The surface covered by the binder was a patch of short helices and cysteine-rich loops, mixing nonpolar side chains with acidic ones. It belonged to a ferredoxin family protein from Roseibium, and the binder was a helical miniprotein of 88 residues.

Target sequence: MTLVITSTCIDVKDGICTTVCPVDCIYEGERMFYIHPTECIECGMCESICPVDAIRYADEVEEAQHAFLAINDAAFRDGADTLLEPGGWSKGDEPLKDPPGLATLAEHYLRKDTL

Starting binder sequence: DKEDIINKLAEKLAKLFGFLEKEVVKAKKSYSKDRLYRAKRILRRMFRIFDRFERYLERKFPGSDLAALFDRIFMFYRERHEEIFKQL

A model of the two together, with the target as the first chain:
Amino acid sequence: MTLVITSTCIDVKDGICTTVCPVDCIYEGERMFYIHPTECIECGMCESICPVDAIRYADEVEEAQHAFLAINDAAFRDGADTLLEPGGWSKGDEPLKDPPGLATLAEHYLRKDTL
Amino acid sequence: DKEDIINKLAEKLAKLFGFLEKEVVKAKKSYSKDRLYRAKRILRRMFRIFDRFERYLERKFPGSDLAALFDRIFMFYRERHEEIFKQL
Repeated sequence: MTLVITSTCIDVKDGICTTVCPVDCIYEGERMFYIHPTECIECGMCESICPVDAIRYADEVEEAQHAFLAINDAAFRDGADTLLEPGGWSKGDEPLKDPPGLATLAEHYLRKDTL
Repeated sequence: DKEDIINKLAEKLAKLFGFLEKEVVKAKKSYSKDRLYRAKRILRRMFRIFDRFERYLERKFPGSDLAALFDRIFMFYRERHEEIFKQL
């Protein structure tokens, strides 16, 4: 796992990151985008261009955002905990289901923003 | 398909660099701190981006000359990077 998308993407889903991903490893989900942990080549183009600064290198994720390390991985796991390898995202693909725990994390971060 | 990969990497770099050039122009015209920050972030990451593409090509096609071919593409963008840096 090399780059991850964190809380500021939730319910924003700008999507410009997908336009610069050379391996198409950034997948649309219901409330945010997710980066596939083994398809990603660590190039960092998505991080450099994100207008809401949602993307981090995995080793640079601040402690408050560490839950998103698991969230990005879980988006690509089935019920048997098998890592799916979809082989690349294309615009128009059906959105991934948000992984368990995203709604709780989103509620936590959205409450902070409204206060 | 070795050449398709190189062409795709070059296409994506062109998109990123085109975005960078537009952000520099807009940042200077509007004095926007947010646009300037984004432009500087892209510049700071450029060498890491090129290094990662070369590592990817070496992993994907070991023993090929693809890294050398990509280095020629990098030289083109390196010259453009230096010109944009002078504008900041």

Every structure and every effect on binding described here was computed, not measured. Each variant was compared with the template, meaning the best design up to that point. The first template was the starting design, which had no reliably predicted position on the target.

## Variant 1: V24I

The replacement V24I, in the binder's first helix, was inferior by the score. It enlarged a branched nonpolar side chain by one carbon. Neither design could be placed reliably on the target, so no contacts explained the loss.

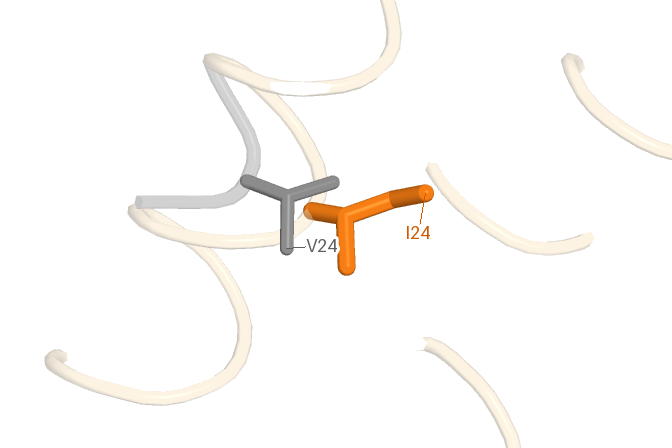
V24I, with the old side chain in gray and the new one in orange; target residues, blue in close-ups, were too distant to be drawn. These views use one predicted model apiece and draw its polar contacts as dashes; the description keeps to bonds found in a majority of the models.

## Variant 2: R45Y

In the second helix, R45Y brought a predicted loss. A flexible, positive side chain became a neutral aromatic one, but the binding arrangement stayed uncertain and the cause could not be traced. The starting design remained the template.

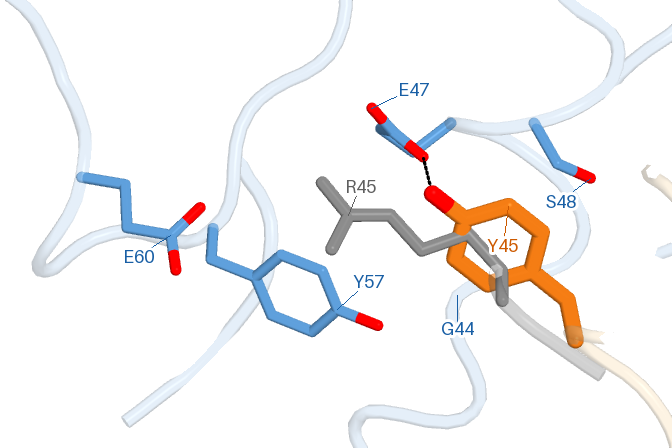
R45Y with target Gly44, Glu47, Ser48, Tyr57 and Glu60.

## Variant 3: L9Y

L9Y, in the first helix, produced a large predicted gain. The binder now took up a well-defined position, with its Tyr9 lying against target Met45. Aromatic rings pair well with methionine's sulfur-containing side chain, so the tyrosine may have provided an anchor that leucine could not. This variant became the template.

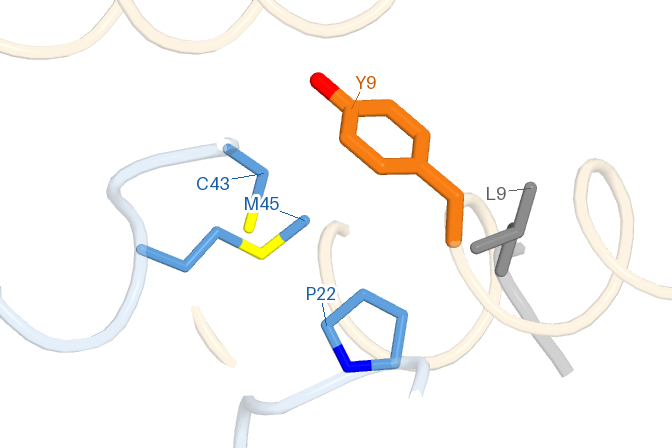
L9Y with target Pro22, Cys43 and Met45.

## Variant 4: F19I

With F19I in the first helix, the design was inferior to the new template by the score. Ile19 touched target Ile16 and Ile49 as Phe19 had, though perhaps covering them less fully than a ring. Binder Lys15 reached target Thr19 and binder Arg45 paired with target Asp53, but binder Arg41 lost its salt bridge and backbone hydrogen bond to target Glu47.

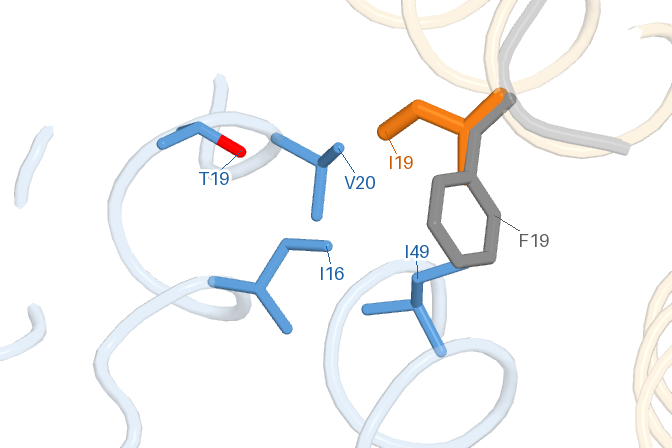
F19I with target Ile16, Thr19, Val20 and Ile49.

## Variant 5: K12M

The first-helix replacement K12M left the score essentially unchanged and was not kept. Like the lysine, Met12 rested against target Val20, Cys21, Pro22 and Met45, while binder Lys8 gained contact with target Pro22. This suggested that the length of Lys12 mattered more than its charge.

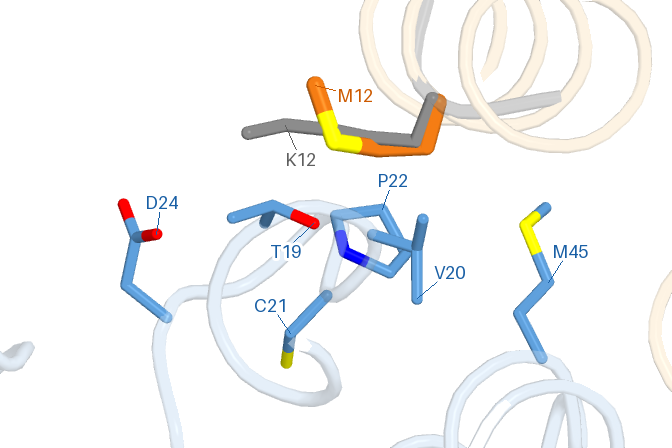
K12M with target Thr19, Val20, Cys21, Pro22, Asp24 and Met45.

## Variant 6: K12Q

K12Q came out about level with the template, which stayed in place. Glutamine kept the lysine's target neighbours, so a neutral, polar chain apparently served as well. New contacts of binder Lys8 with target Pro22 and binder Tyr9 with target Cys43 brought no net benefit, even alongside a salt bridge from binder Arg59 to target Glu42.

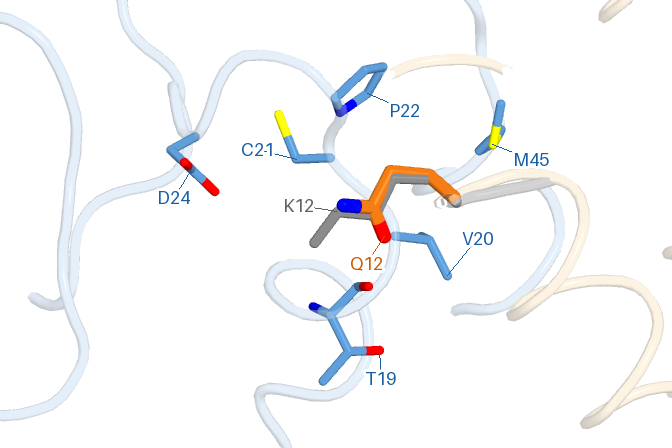
K12Q with target Thr19, Val20, Cys21, Pro22, Asp24 and Met45.

## Variant 7: R45Y with Tyr9

Made this time on the template carrying Tyr9, R45Y caused a large predicted loss. Binder Arg45 had lain along target Glu47 and Ser48, forming a salt bridge with the glutamate. With tyrosine, the complex was no longer dependably modelled. The long, rigid ring may have fitted poorly against this polar part of the site.

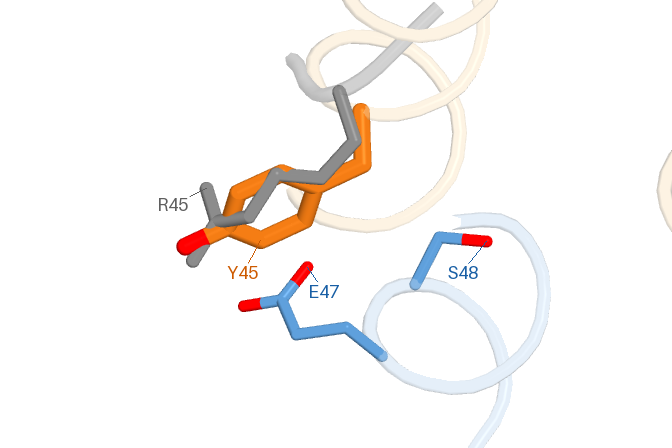
R45Y laid onto the template's pose, with target Glu47 and Ser48.

## Variant 8: I49W

I49W, in the second helix, was far inferior by the score. Binder Ile49 had touched target Gly44 and Met45, and tryptophan also reached Cys43 and Ser48. Binder Tyr9 and Arg38 gained contacts too, but binder Lys12 lost touch with target Met45. The bulky ring may have crowded the packing around that methionine, so that a wider reach did not mean a better fit.

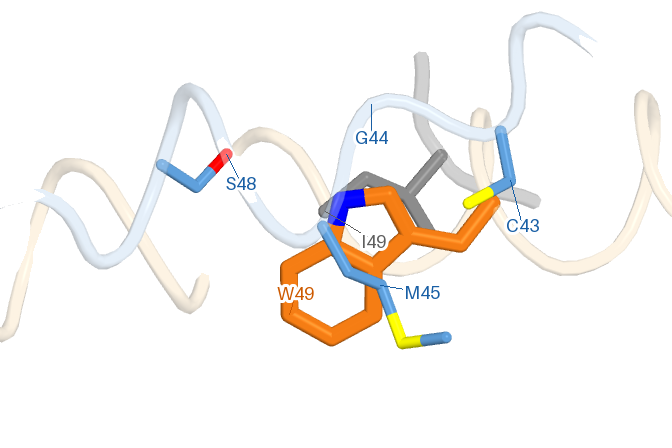
I49W with target Cys43, Gly44, Met45 and Ser48.

## Variant 9: R52M

A large predicted loss followed R52M in the second helix. Binder Arg52 had leaned on target Cys43 and Tyr57, and with methionine the binder's placement became uncertain. Arginine's flat, charged tip suits both aromatic rings and acidic surroundings, which may be why a long nonpolar chain was no substitute.

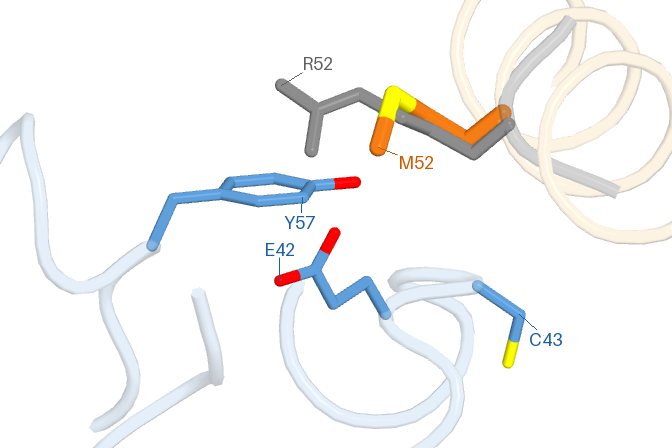
R52M laid onto the template's pose, with target Glu42, Cys43 and Tyr57.

## Variant 10: Y37R

The second-helix replacement Y37R proved far inferior by the score. Binder Tyr37 had formed a hydrogen bond with target Asp53. Although arginine could in principle pair with that aspartate, it found no consistent partner on the target, and the binder was modelled in a different position.

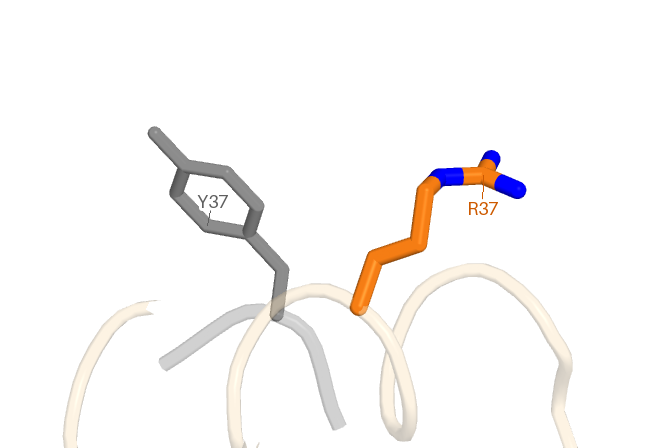
Y37R with the old binder laid onto the new pose and no target residue near enough to be drawn.

## Variant 11: K12V

K12V, in the first helix, resulted in a large predicted loss. Lysine had spanned target Val20, Cys21, Pro22 and Met45, whereas the valine variant had no trustworthy binding arrangement. Since methionine and glutamine had been tolerated, the likely problem was valine's short, branched shape rather than the missing charge.

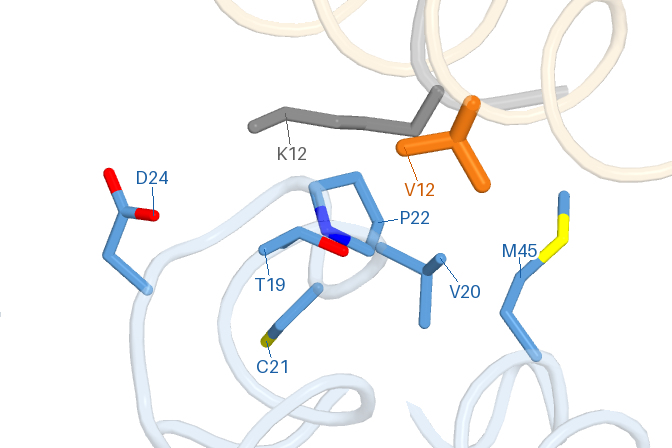
K12V with target Thr19, Val20, Cys21, Pro22, Asp24 and Met45.

## Variant 12: R45H

R45H gave neither a clear predicted gain nor a loss, and was not carried forward. Histidine stayed against target Glu47 and Ser48 without arginine's salt bridge. Binder Arg41 also lost its bridge to Glu47, while binder Arg48 formed one. The charge at position 45 therefore seemed dispensable, at least with a neighbour compensating, which pointed to size or shape as tyrosine's problem.

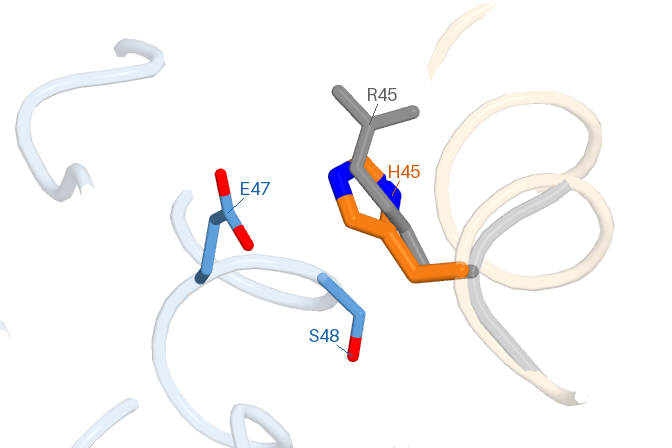
R45H with target Glu47 and Ser48.

## Variant 13: R52V

By the score, R52V was far inferior to the template. Arginine's contacts with target Cys43 and Tyr57 gave way to an ill-defined complex. With both a long and a short nonpolar side chain faring badly, the position appeared to need arginine's charged tip, perhaps together with its reach.

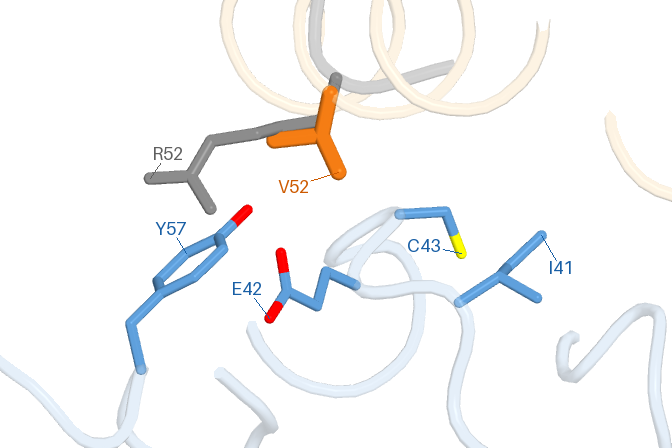
R52V laid onto the template's pose, with target Ile41, Glu42, Cys43 and Tyr57.

## Variant 14: I42Y

Introducing I42Y into the second helix led to a large predicted loss. Binder Ile42 had nestled against target Ser48 and Ile49, and the variant could not be positioned with any certainty. There was probably too little room here for a tyrosine ring.

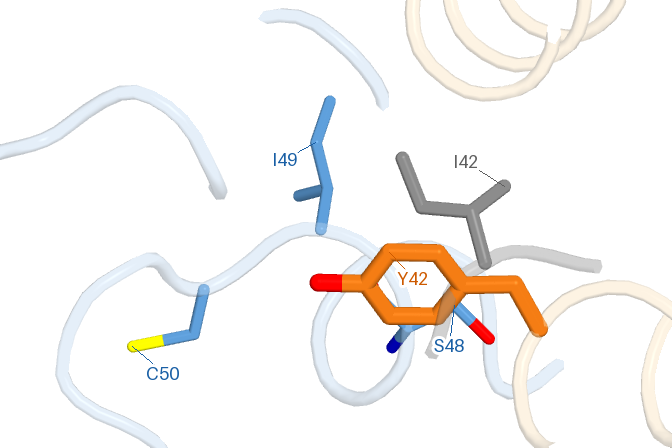
I42Y with target Ser48, Ile49 and Cys50.

## Variant 15: R38Y

R38Y, in the second helix, was superior by the score. Binder Arg38 had touched only target Pro51. Tyrosine kept that contact, lay against target Ile49 and hydrogen-bonded to its backbone, so a ring tipped with a hydroxyl plausibly suited this spot. Binder Arg41 gave up its bonds to target Glu47, while binder Arg45 gained a hydrogen bond to the Glu47 backbone and a salt bridge with target Asp53. The variant, carrying both Tyr9 and Tyr38, became the template.

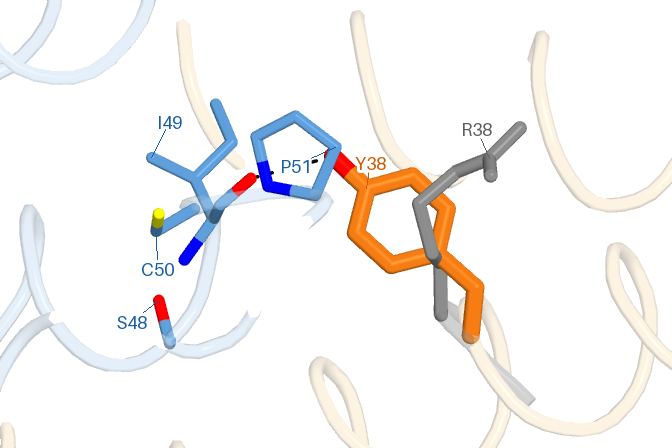
R38Y with target Ser48, Ile49, Cys50 and Pro51.

## Variant 16: I49G

I49G was on a par with the template by the score and was not adopted. Isoleucine's contacts with target Gly44 and Met45 disappeared, and glycine merely grazed Cys43 and Tyr57. Binder Arg52 left target Cys43 to binder Phe53 and formed salt bridges with target Asp59 and Glu60. These may have offset both the missing side chain and the polar bonds lost by binder Arg41 and Arg45.

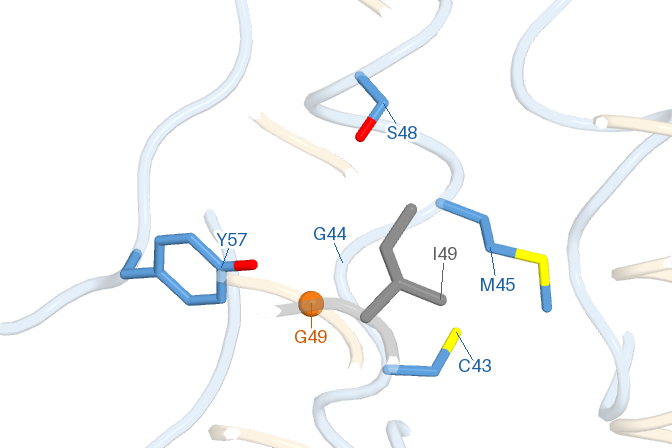
I49G with target Cys43, Gly44, Met45, Ser48 and Tyr57.

## The resulting design

The best design carried L9Y and R38Y. It was far superior to the start by the score, and its interface was predicted with confidence.

Final binder sequence: DKEDIINKYAEKLAKLFGFLEKEVVKAKKSYSKDRLYYAKRILRRMFRIFDRFERYLERKFPGSDLAALFDRIFMFYRERHEEIFKQL

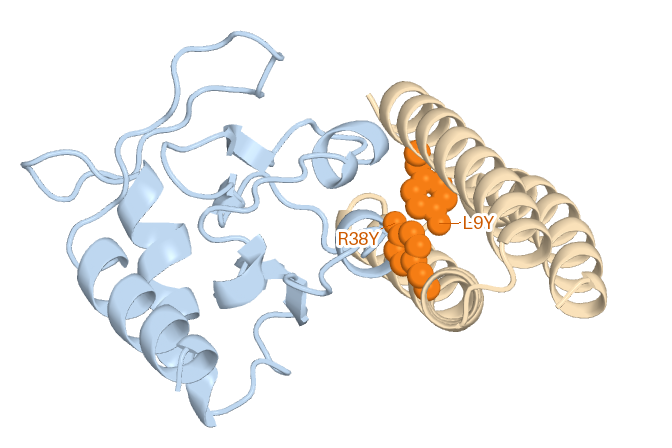
The whole final complex, with the target in pale blue, the binder in pale orange and the changed side chains, Tyr9 and Tyr38, as orange spheres.

## What the predictions favored

On the binder's first helix, the predictions favored covering the target's nonpolar surface. Tyr9 met target Met45, as did binder Leu13 and Leu16, and phenylalanine was preferred to isoleucine at position 19, against target Ile16 and Ile49. Position 12 called for a long, flexible side chain across target Val20 to Pro22, with lysine, methionine and glutamine about equal.

On the second helix, they favored Tyr38 against target Ile49 and Pro51, a compact Ile42 beside target Ser48 and Ile49, and Arg52 on target Cys43 and Tyr57. Binder Phe53 and Tyr56 covered target Ile41, though neither was varied. Binder Arg41, Arg45 and Arg48 complemented the acidic patch of target Glu47, Asp53 and Glu60. Histidine was tolerated at binder position 45, and glycine at 49.

The choices most strongly disfavored in the binder were tyrosine at 42 or 45, tryptophan at 49, valine at 12, methionine or valine at 52, and arginine in place of Tyr37. Added aromatic bulk brought predicted gains at positions 9 and 38, but large rings were costly where the second helix lay against target Gly44 to Ser48.